Substitutions in an antibody Fv directed at a DUF1292 protein

Target, a DUF1292 domain-containing protein from Lachnospiraceae: MTLIELQKRLSTENHIIGSLQVECGKRTEVPDIIGIYEENGVFYVYDTNDRGGVVILDEGAEEEMTEALYRRVLKVEKRYLKKRNNI

Starting Fv: VH: QVQLVQSGAEVKKPGSSVKVSCKASGGNFDVLAISWVRQAPGQGLEYLGWISPSYGATKYNEKFKGRVTITADKSTSTAYMELSSLRSEDTAVYYCARFIISGGKILRASEYWGQGTMVTVSS VL: DVVMTQSPLSLPVTLGQPASISCRSSQSLLDSDDDTQLYWFQQRPGQSPRRLIYKASIRSSGVPDRFSGSGSGTDFTLKISRVEAEDVGVYYCMQAIQQLLTFGQGTKLEIK

Here is the predicted structure of the unmutated complex.
């Protein structure tokens, strides 16, 4: 999918991922972010640690990286819902 | 799109050294590791080691430890692999490739590979 | 060291027929993030390796859907549903569970 399509899907699908926020299109050093951005024609999937440090998780073409971010959001949601069900 | 362009083929004598370059364009050179892999004629793929340009950290396959030196120059977006004390069994195509490494863990092998550099060691 | 074992090492296939390549690892490739650190590469004659599959089952961009990866733990399979002439080459599995990357021996796919 495109980055615009990804942003639209995530804004409408209301995933339950705790305090984590999704950043589409921008690299940021704010804690508790999972995001995607473009640099020099290449897309990067990243997250931020509790100190705002950026960790690159993947690199590639737009279609593959938007899918990678979406899969990661689903994975985080699955883990969060699993924890909640065990309480 | 990341492109990795390697230096040209080399013919070397036993006991000498070779230094292969790998120049990256596109993306961000600093954020990912550059790994080196070789392939002897008619053989499989063999991993040599990697460098993280951000941190200058290196890791080597123990088989080559002491003969392989991997370096990077961030200002030219170029990684280098030097293999010393060359032997005939070091005749191979040498590839560079991008990998994602964080906290000492490989997170992803990137799809971006260099075109390969043939190194021939003959007397 | 993680040992990667491929079979078969030589795979002659009739054009249009399915192909299957097995890869076994000496230890589990499941990481702490529930990702399986198994890769499949294709190397066409005279070319650099090309990543086909990562995380055991995810196709790289531009890889045809006739390629699929499956498996978990220590046993993995690459399947080609219908072999085409462009699929000739050597296929390698690779583990990335440890920093010392290791490859399978390769499987040479040929059209008979």
């Amino acid at each position: 999918m495109t980055l615009i399509e990804l942003q639209k899907r995530l804004s409408t699908e209301n995933h339950i991922i705790g305090s984590l926020q999704v950043e589409c299109g921008k690299r940021t050093e704010v804690p508790d972010i999972i995001g995607i951005y473009e640099e020099n024609g290449v897309f990067y999937v990243y997250d931020t640690n509790d100190r705002g440090g950026v960790v690159i998780l993947d690199e590639g073409a737009e279609e593959e990286m938007t899918e990678a971010l979406y899969r990661r959001v689903l994975k985080v949601e699955k883990r969060y819902l699993k924890k909640r069900n065990n309480i | 799109q990341v492109q990795l362009v390697q230096s040209g083929a080399e013919v070397k004598k036993p006991g000498s050294s070779v230094k292969v370059s790998c120049k990256a364009s596109g993306g961000n050179f600093d954020v990912l590791a550059i790994s080196w892999v070789r392939q002897a004629p008619g053989q499989g793929l063999e991993y040599l080691g990697w460098i993280s340009p951000s941190y200058g950290a290196t890791k080597y396959n123990e088989k080559f430890k002491g003969r392989v030196t991997i370096t990077a120059d961030k200002s030219t977006s170029t990684a280098y692999m030097e293999l010393s004390s060359l032997r005939s069994e070091d005749t191979a195509v040498y590839y560079c490739a991008r990998f994602i490494i964080s906290g000492g863990k490989i997170l992803r092998a990137s799809e971006y590979w260099g075109q390969g550099t043939m190194v021939t060691v003959s007397s | 060291d993680v040992v990667m074992t491929q079979s078969p090492l030589s795979l002659p296939v009739t054009l249009g027929q399915p192909a299957s390549i097995s890869c076994r690892s000496s230890q589990s490739l499941l990481d702490s993030d529930d990702d399986t650190q198994l890769y499949w590469f294709q190397q066409r004659p005279g070319q650099s390796p090309r990543r086909l599959i990562y995380k055991a089952s995810i196709r790289s961009s531009g890889v045809p859907d006739r390629f699929s990866g499956s498996g978990s733990g220590t046993d993995f399979t690459l399947k080609i549903s219908r072999v085409e002439a462009e699929d000739v080459g050597v296929y390698y599995c690779m583990q990335a569970i440890q920093q010392l990357l290791t490859f399978g021996q390769g499987t040479k796919l040929e059209i008979k």

Binder residues carry the prefix H: (heavy chain) or L: (light chain), and target residues have none. Numbering is sequential along each chain. The heavy chain meets the target's E39–Y44 segment and a strand on which hydrophobic I56 and L57 precede acidic D58 and E59. The light chain faces helical residues, namely acidic E64 and basic R71, K75 and R79.

All structures and binding effects described here are computed, not measured. Each variant is made from, and compared with, the best design so far, called the template.

The first variant carries L:D34E in CDR-L1, where the aspartate only grazes K75 and R79. The substitution is predicted to be tolerated, without benefit, and is not kept. The glutamate only grazes K75, so the extra reach apparently adds little.

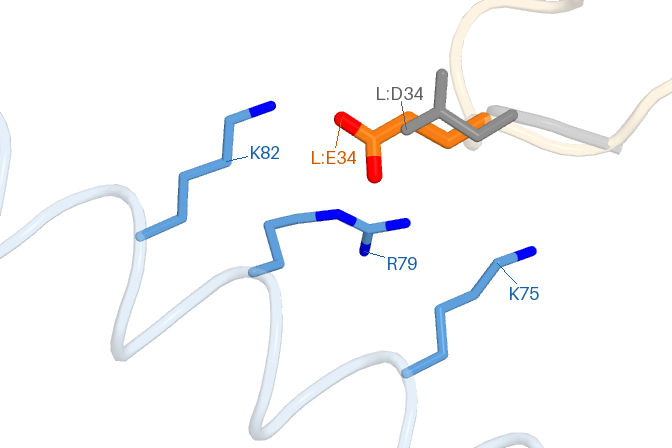
L:D34E near K75, R79 and K82, with the old side chain gray, the new one orange and target residues blue. Here and below, any dashes link polar atoms that lie close in one sampled model; some don't hold up in repeat predictions, and the text doesn't count them.

H:E111K reverses the charge of a CDR-H3 glutamate lying close to E64. Predicted affinity increases, and this variant becomes the template. The lysine forms a salt bridge with E64, probably turning a repulsion into an attraction.

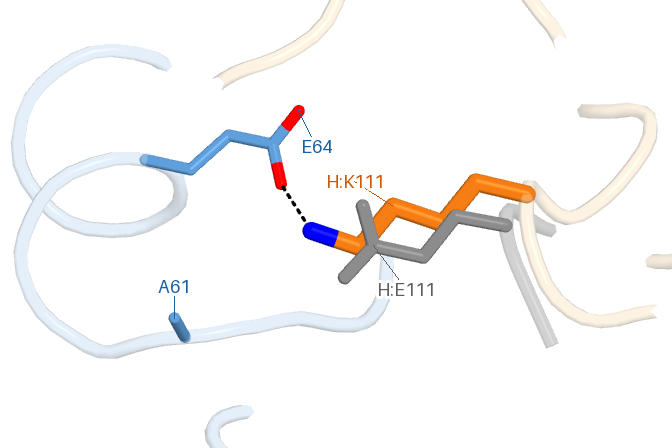
H:E111K with A61 and E64.

The next variant combines H:V31T, H:F99S, H:L107P and L:I58N. H:V31 rests against I56, H:L107 against L57 and L:I58 against R71, while H:F99 has no lasting target contact. The set is predicted to be damaging and is dropped. H:T31 only skims Y44 and I56, H:S99 and H:P107 make no stable contact, and L:N58 hydrogen-bonds to R71. Salt bridges elsewhere also rearrange. Reduced hydrophobic packing is a plausible cause, but no single substitution can be blamed.

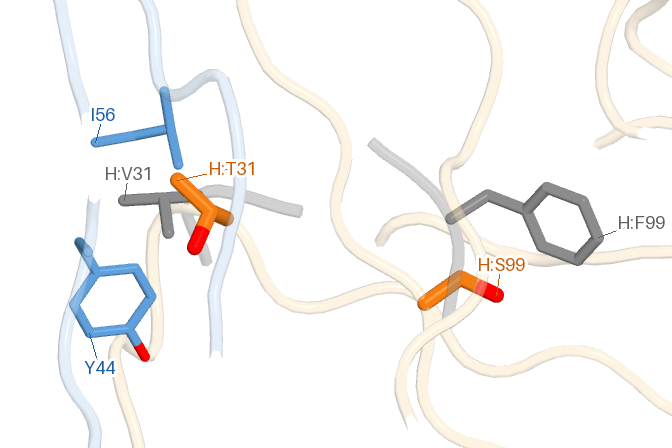
H:V31T and H:F99S with Y44 and I56.

H:S102Y enlarges a CDR-H3 serine that scarcely reaches V55. Predicted affinity is essentially unchanged, and the template stays. The ring lies against V55, but this added contact seems insufficient alone.

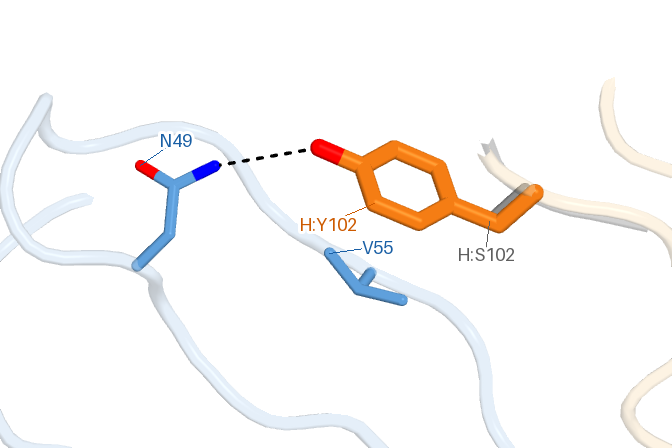
H:S102Y with N49 and V55.

H:L107P, now by itself, replaces the CDR-H3 leucine resting on L57. It is predicted to be tolerated but is not adopted. The L57 contact and the salt bridge from H:R108 to D58 disappear, while H:V31 gains packing against Y44. Neither lost contact appears essential.

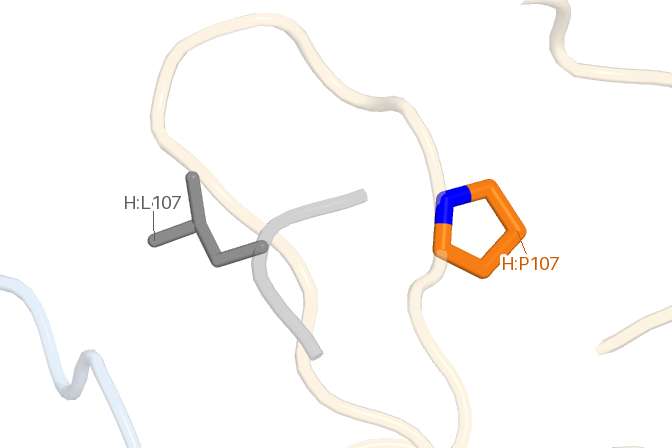
H:L107P, with the old binder superimposed on the new pose.

H:S110D, H:Y112R, L:D35R and L:S61H are introduced together. In the template, H:S110 hydrogen-bonds to E59, H:Y112 lies against E59, L:D35 pairs with K75, and L:S61 contacts E64 through packing and a backbone hydrogen bond. Predicted affinity decreases sharply, and the variant is discarded. It cannot be placed reliably on the target, so its contacts are unknown. An acid beside E59 and a base beside K75 could both be repelled.

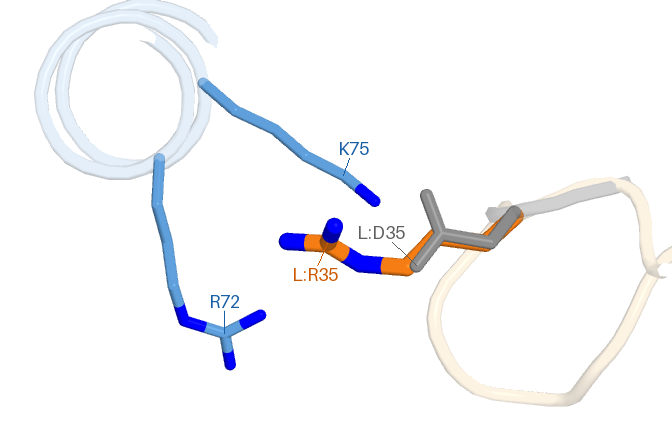
L:D35R with R72 and K75, the variant superimposed on the template's pose.

H:Y112H changes the CDR-H3 ring that lies against E59. The substitution is predicted to be damaging and is not kept. Histidine hardly reaches E59, suggesting that the larger ring supplies useful packing.

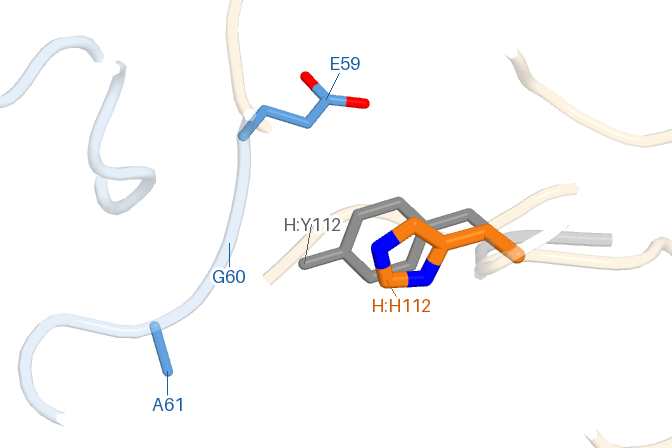
H:Y112H with E59, G60 and A61.

Another variant joins H:V31A, L:D34N, L:D35E and L:Y54R. The original residues respectively pack against I56, graze K75 and R79, pair with K75, and hydrogen-bond to R71. The combination is predicted to be severely damaging and is rejected. No dependable binding arrangement emerges, so contacts cannot explain the loss, although the light chain becomes less negative opposite a basic surface.

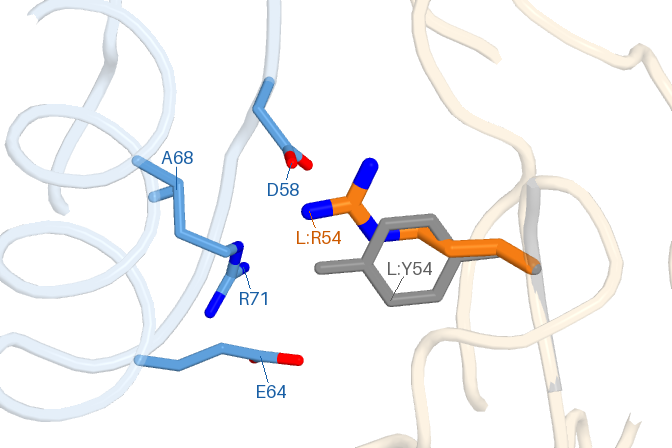
L:Y54R with D58, E64, A68 and R71, the variant superimposed on the template's pose.

L:I58V shortens a CDR-L2 side chain that leans on R71. Predicted affinity holds level, and the template is retained. Valine makes only marginal contact with R71, so this packing probably contributes little.

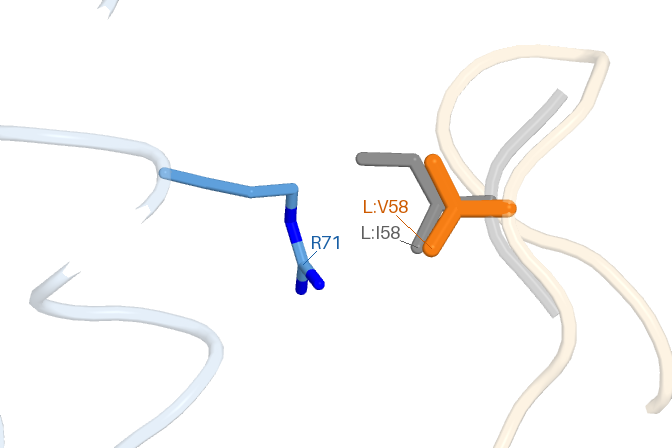
L:I58V with R71.

H:R98N replaces a CDR-H3 arginine that both packs against E59 and forms a salt bridge with it. Predicted affinity decreases, so the arginine stays. Asparagine scarcely contacts E59, and packing is lost between H:V2 and V42 and between L:S61 and E64. New contacts from H:Y112 to E59 and H:V31 to Y44 apparently cannot make up for a long, positive side chain.

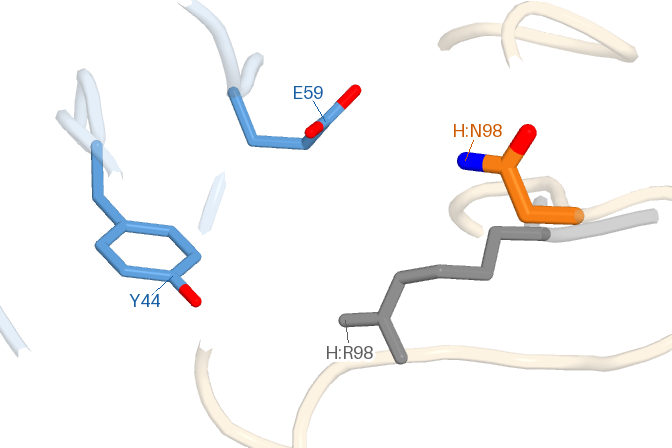
H:R98N with Y44 and E59.

L:Y54R alone alters the framework tyrosine that hydrogen-bonds to R71. It is predicted to be damaging and is set aside. The arginine loses that bond and brings positive charge near R71 without gaining a salt bridge, which likely leaves the repulsion uncompensated.

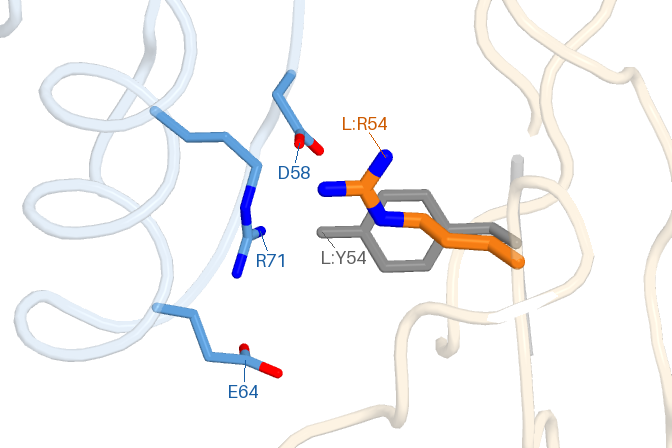
L:Y54R with D58, E64 and R71.

H:I34S, H:S102Y, H:R108V and L:D34E come next as a group. H:I34 has no stable target contact, H:S102 skims V55, H:R108 packs and forms a salt bridge with D58, and L:D34 grazes K75 and R79. The group is predicted to be advantageous, and all four enter the template. H:Y102 lies against V55 and hydrogen-bonds to N49, H:V108 keeps only the packing with D58, H:S34 stays out of contact, and L:E34 remains peripheral. H:V31 gains contact with Y44, while H:R98 loses its salt bridge to E59. Since H:S102Y and L:D34E are each neutral alone, the gain may come from the other two or from the combination; the contacts do not settle which.

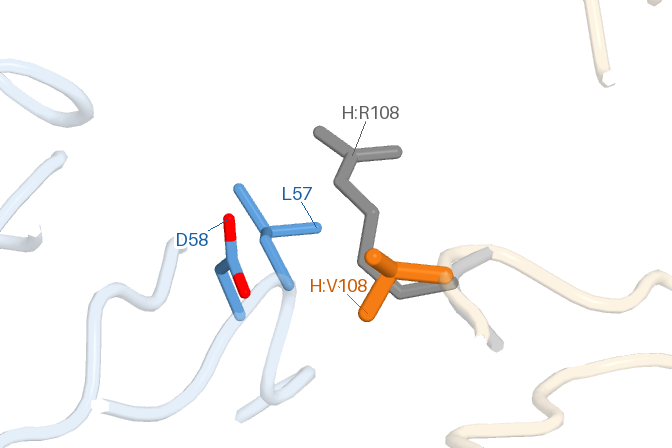
H:R108V with L57 and D58.

L:Q99A trims a CDR-L3 glutamine with no persistent target contact. Predicted affinity decreases, and the glutamine is retained. Alanine makes no contact either, and H:S110 loses packing against E59. The effect may be indirect, but the contacts give no clear explanation.

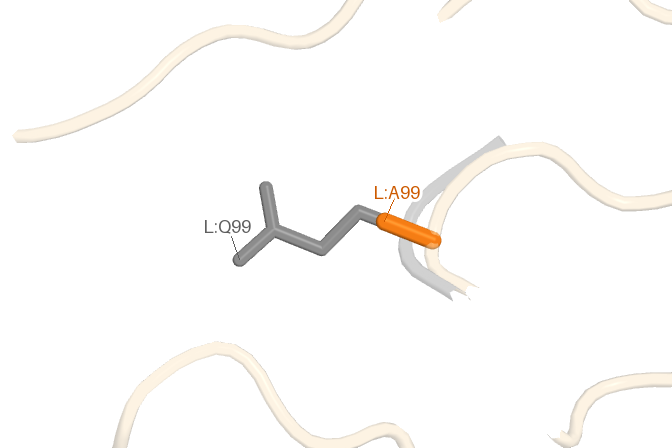
Close-up of L:Q99A.

L:Y54K returns to the tyrosine bonded to R71. The substitution is predicted to be tolerated, leaving the template as it is. Lysine also puts positive charge near R71 but, unlike arginine, forms salt bridges with D58 and E64 that plausibly offset the cost. H:S110 again loses packing against E59.

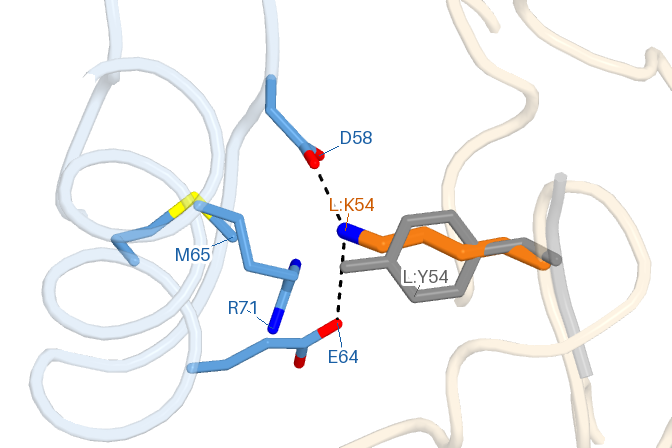
L:Y54K with D58, E64, M65 and R71.

H:L32V shrinks a CDR-H1 leucine that sits against E59. Predicted affinity increases, and the substitution is carried forward. Valine hardly touches E59, but H:R98 recovers its salt bridge to that residue, H:I100 now packs against it, and H:Y112 reaches G60. The smaller side chain may let CDR-H3 settle around E59.

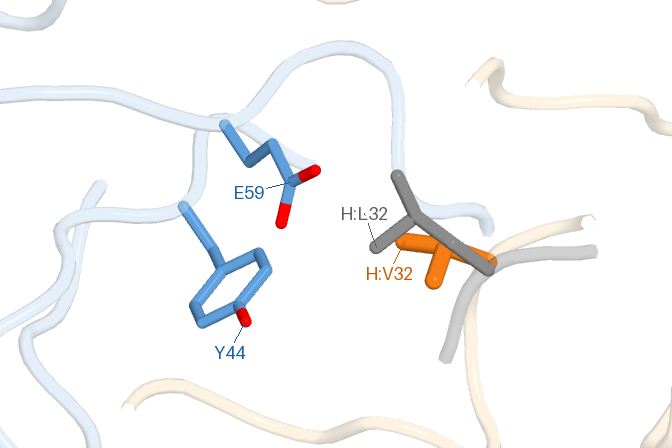
H:L32V with Y44 and E59.

H:A57L enlarges a CDR-H2 alanine that does not engage the target. It is predicted to be neutral and is not kept. Leucine likewise finds no partner, consistent with a position outside the interface.

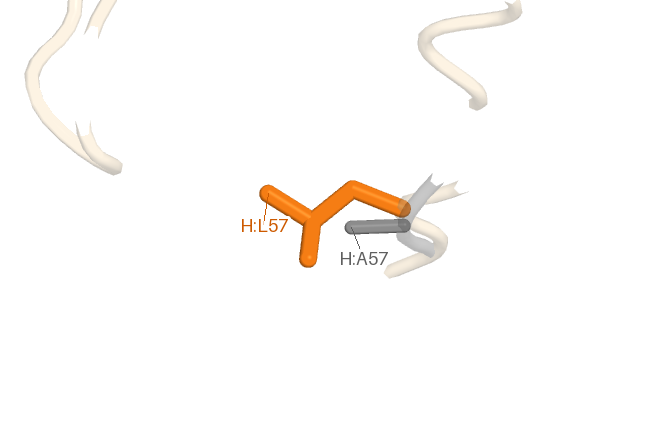
Close-up of H:A57L.

H:G27T, H:I100Y, H:L107S and L:D33S are made together. The H:G27 backbone hydrogen-bonds to N40, H:I100 lies along I56–E59, H:L107 touches L57, and L:D33 forms salt bridges with R72, K75 and R79. Predicted affinity decreases greatly, and the template stands. H:T27 packs against E39 in place of bonding to N40, and contacts from H:Q1 to G41 and H:N28 to E39 vanish. H:Y100 keeps its packing and hydrogen-bonds to E59, H:S107 bonds to the L57 backbone, and L:S33 retains only a backbone bond to R79. The lost salt bridges and disrupted backbone pairing are likely causes, though their effects are not separated.

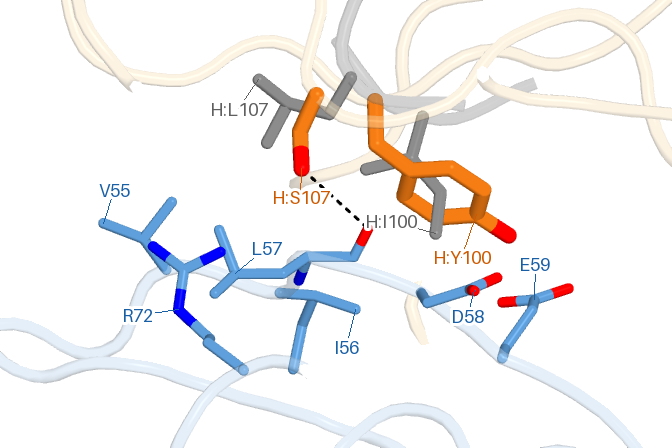
H:I100Y and H:L107S with V55–E59 and R72.

H:I101L changes the branching of a CDR-H3 residue lacking regular target contact. Predicted affinity is about the same, and the substitution is not adopted. Leucine also stays clear of the target, and the loss of packing between H:I100 and D58 seems to cost little.

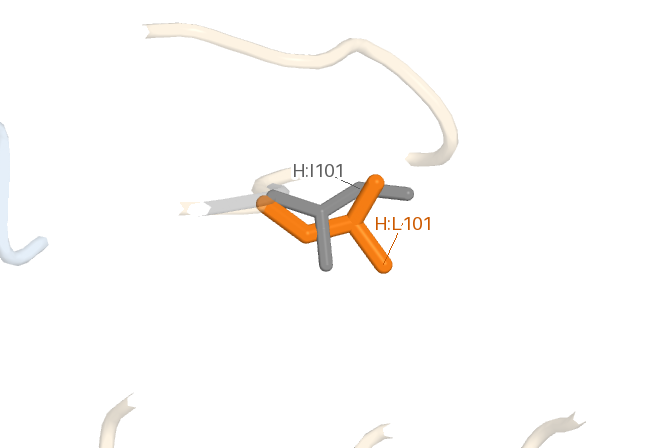
Close-up of H:I101L.

The best design carries H:L32V, H:I34S, H:S102Y, H:R108V, H:E111K and L:D34E. Its interface is modelled with confidence, and it is predicted to bind far better than the starting Fv.

Final Fv: VH: QVQLVQSGAEVKKPGSSVKVSCKASGGNFDVVASSWVRQAPGQGLEYLGWISPSYGATKYNEKFKGRVTITADKSTSTAYMELSSLRSEDTAVYYCARFIIYGGKILVASKYWGQGTMVTVSS VL: DVVMTQSPLSLPVTLGQPASISCRSSQSLLDSDEDTQLYWFQQRPGQSPRRLIYKASIRSSGVPDRFSGSGSGTDFTLKISRVEAEDVGVYYCMQAIQQLLTFGQGTKLEIK

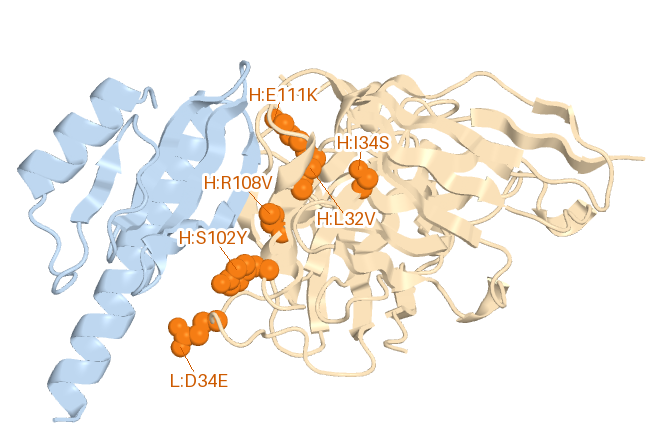
The final complex, with the target pale blue, the binder pale orange and substituted side chains as orange spheres.

The predictions favor a binder that surrounds E59 with positive H:R98, hydrogen-bonding H:S110, hydrophobic H:I100 and the large ring of H:Y112, with compact H:V32 nearby. H:V31, H:Y102, H:L107 and H:V108 cover V55–D58, although H:L107 can be replaced by proline. Charge should follow the local surface: bases at H:K111 and L:R51 face E64, while the acids L:D33, L:E34 and L:D35 face R72, K75 and R79. Support for keeping those acids, and H:G27 against the N40 loop, rests on modelled contacts and combined substitutions. The predictions disfavor an acid at H:111 beside E64, uncompensated positive charge beside R71, shortening H:R98 or H:Y112, and trimming L:Q99, even though it makes no lasting contact with the target.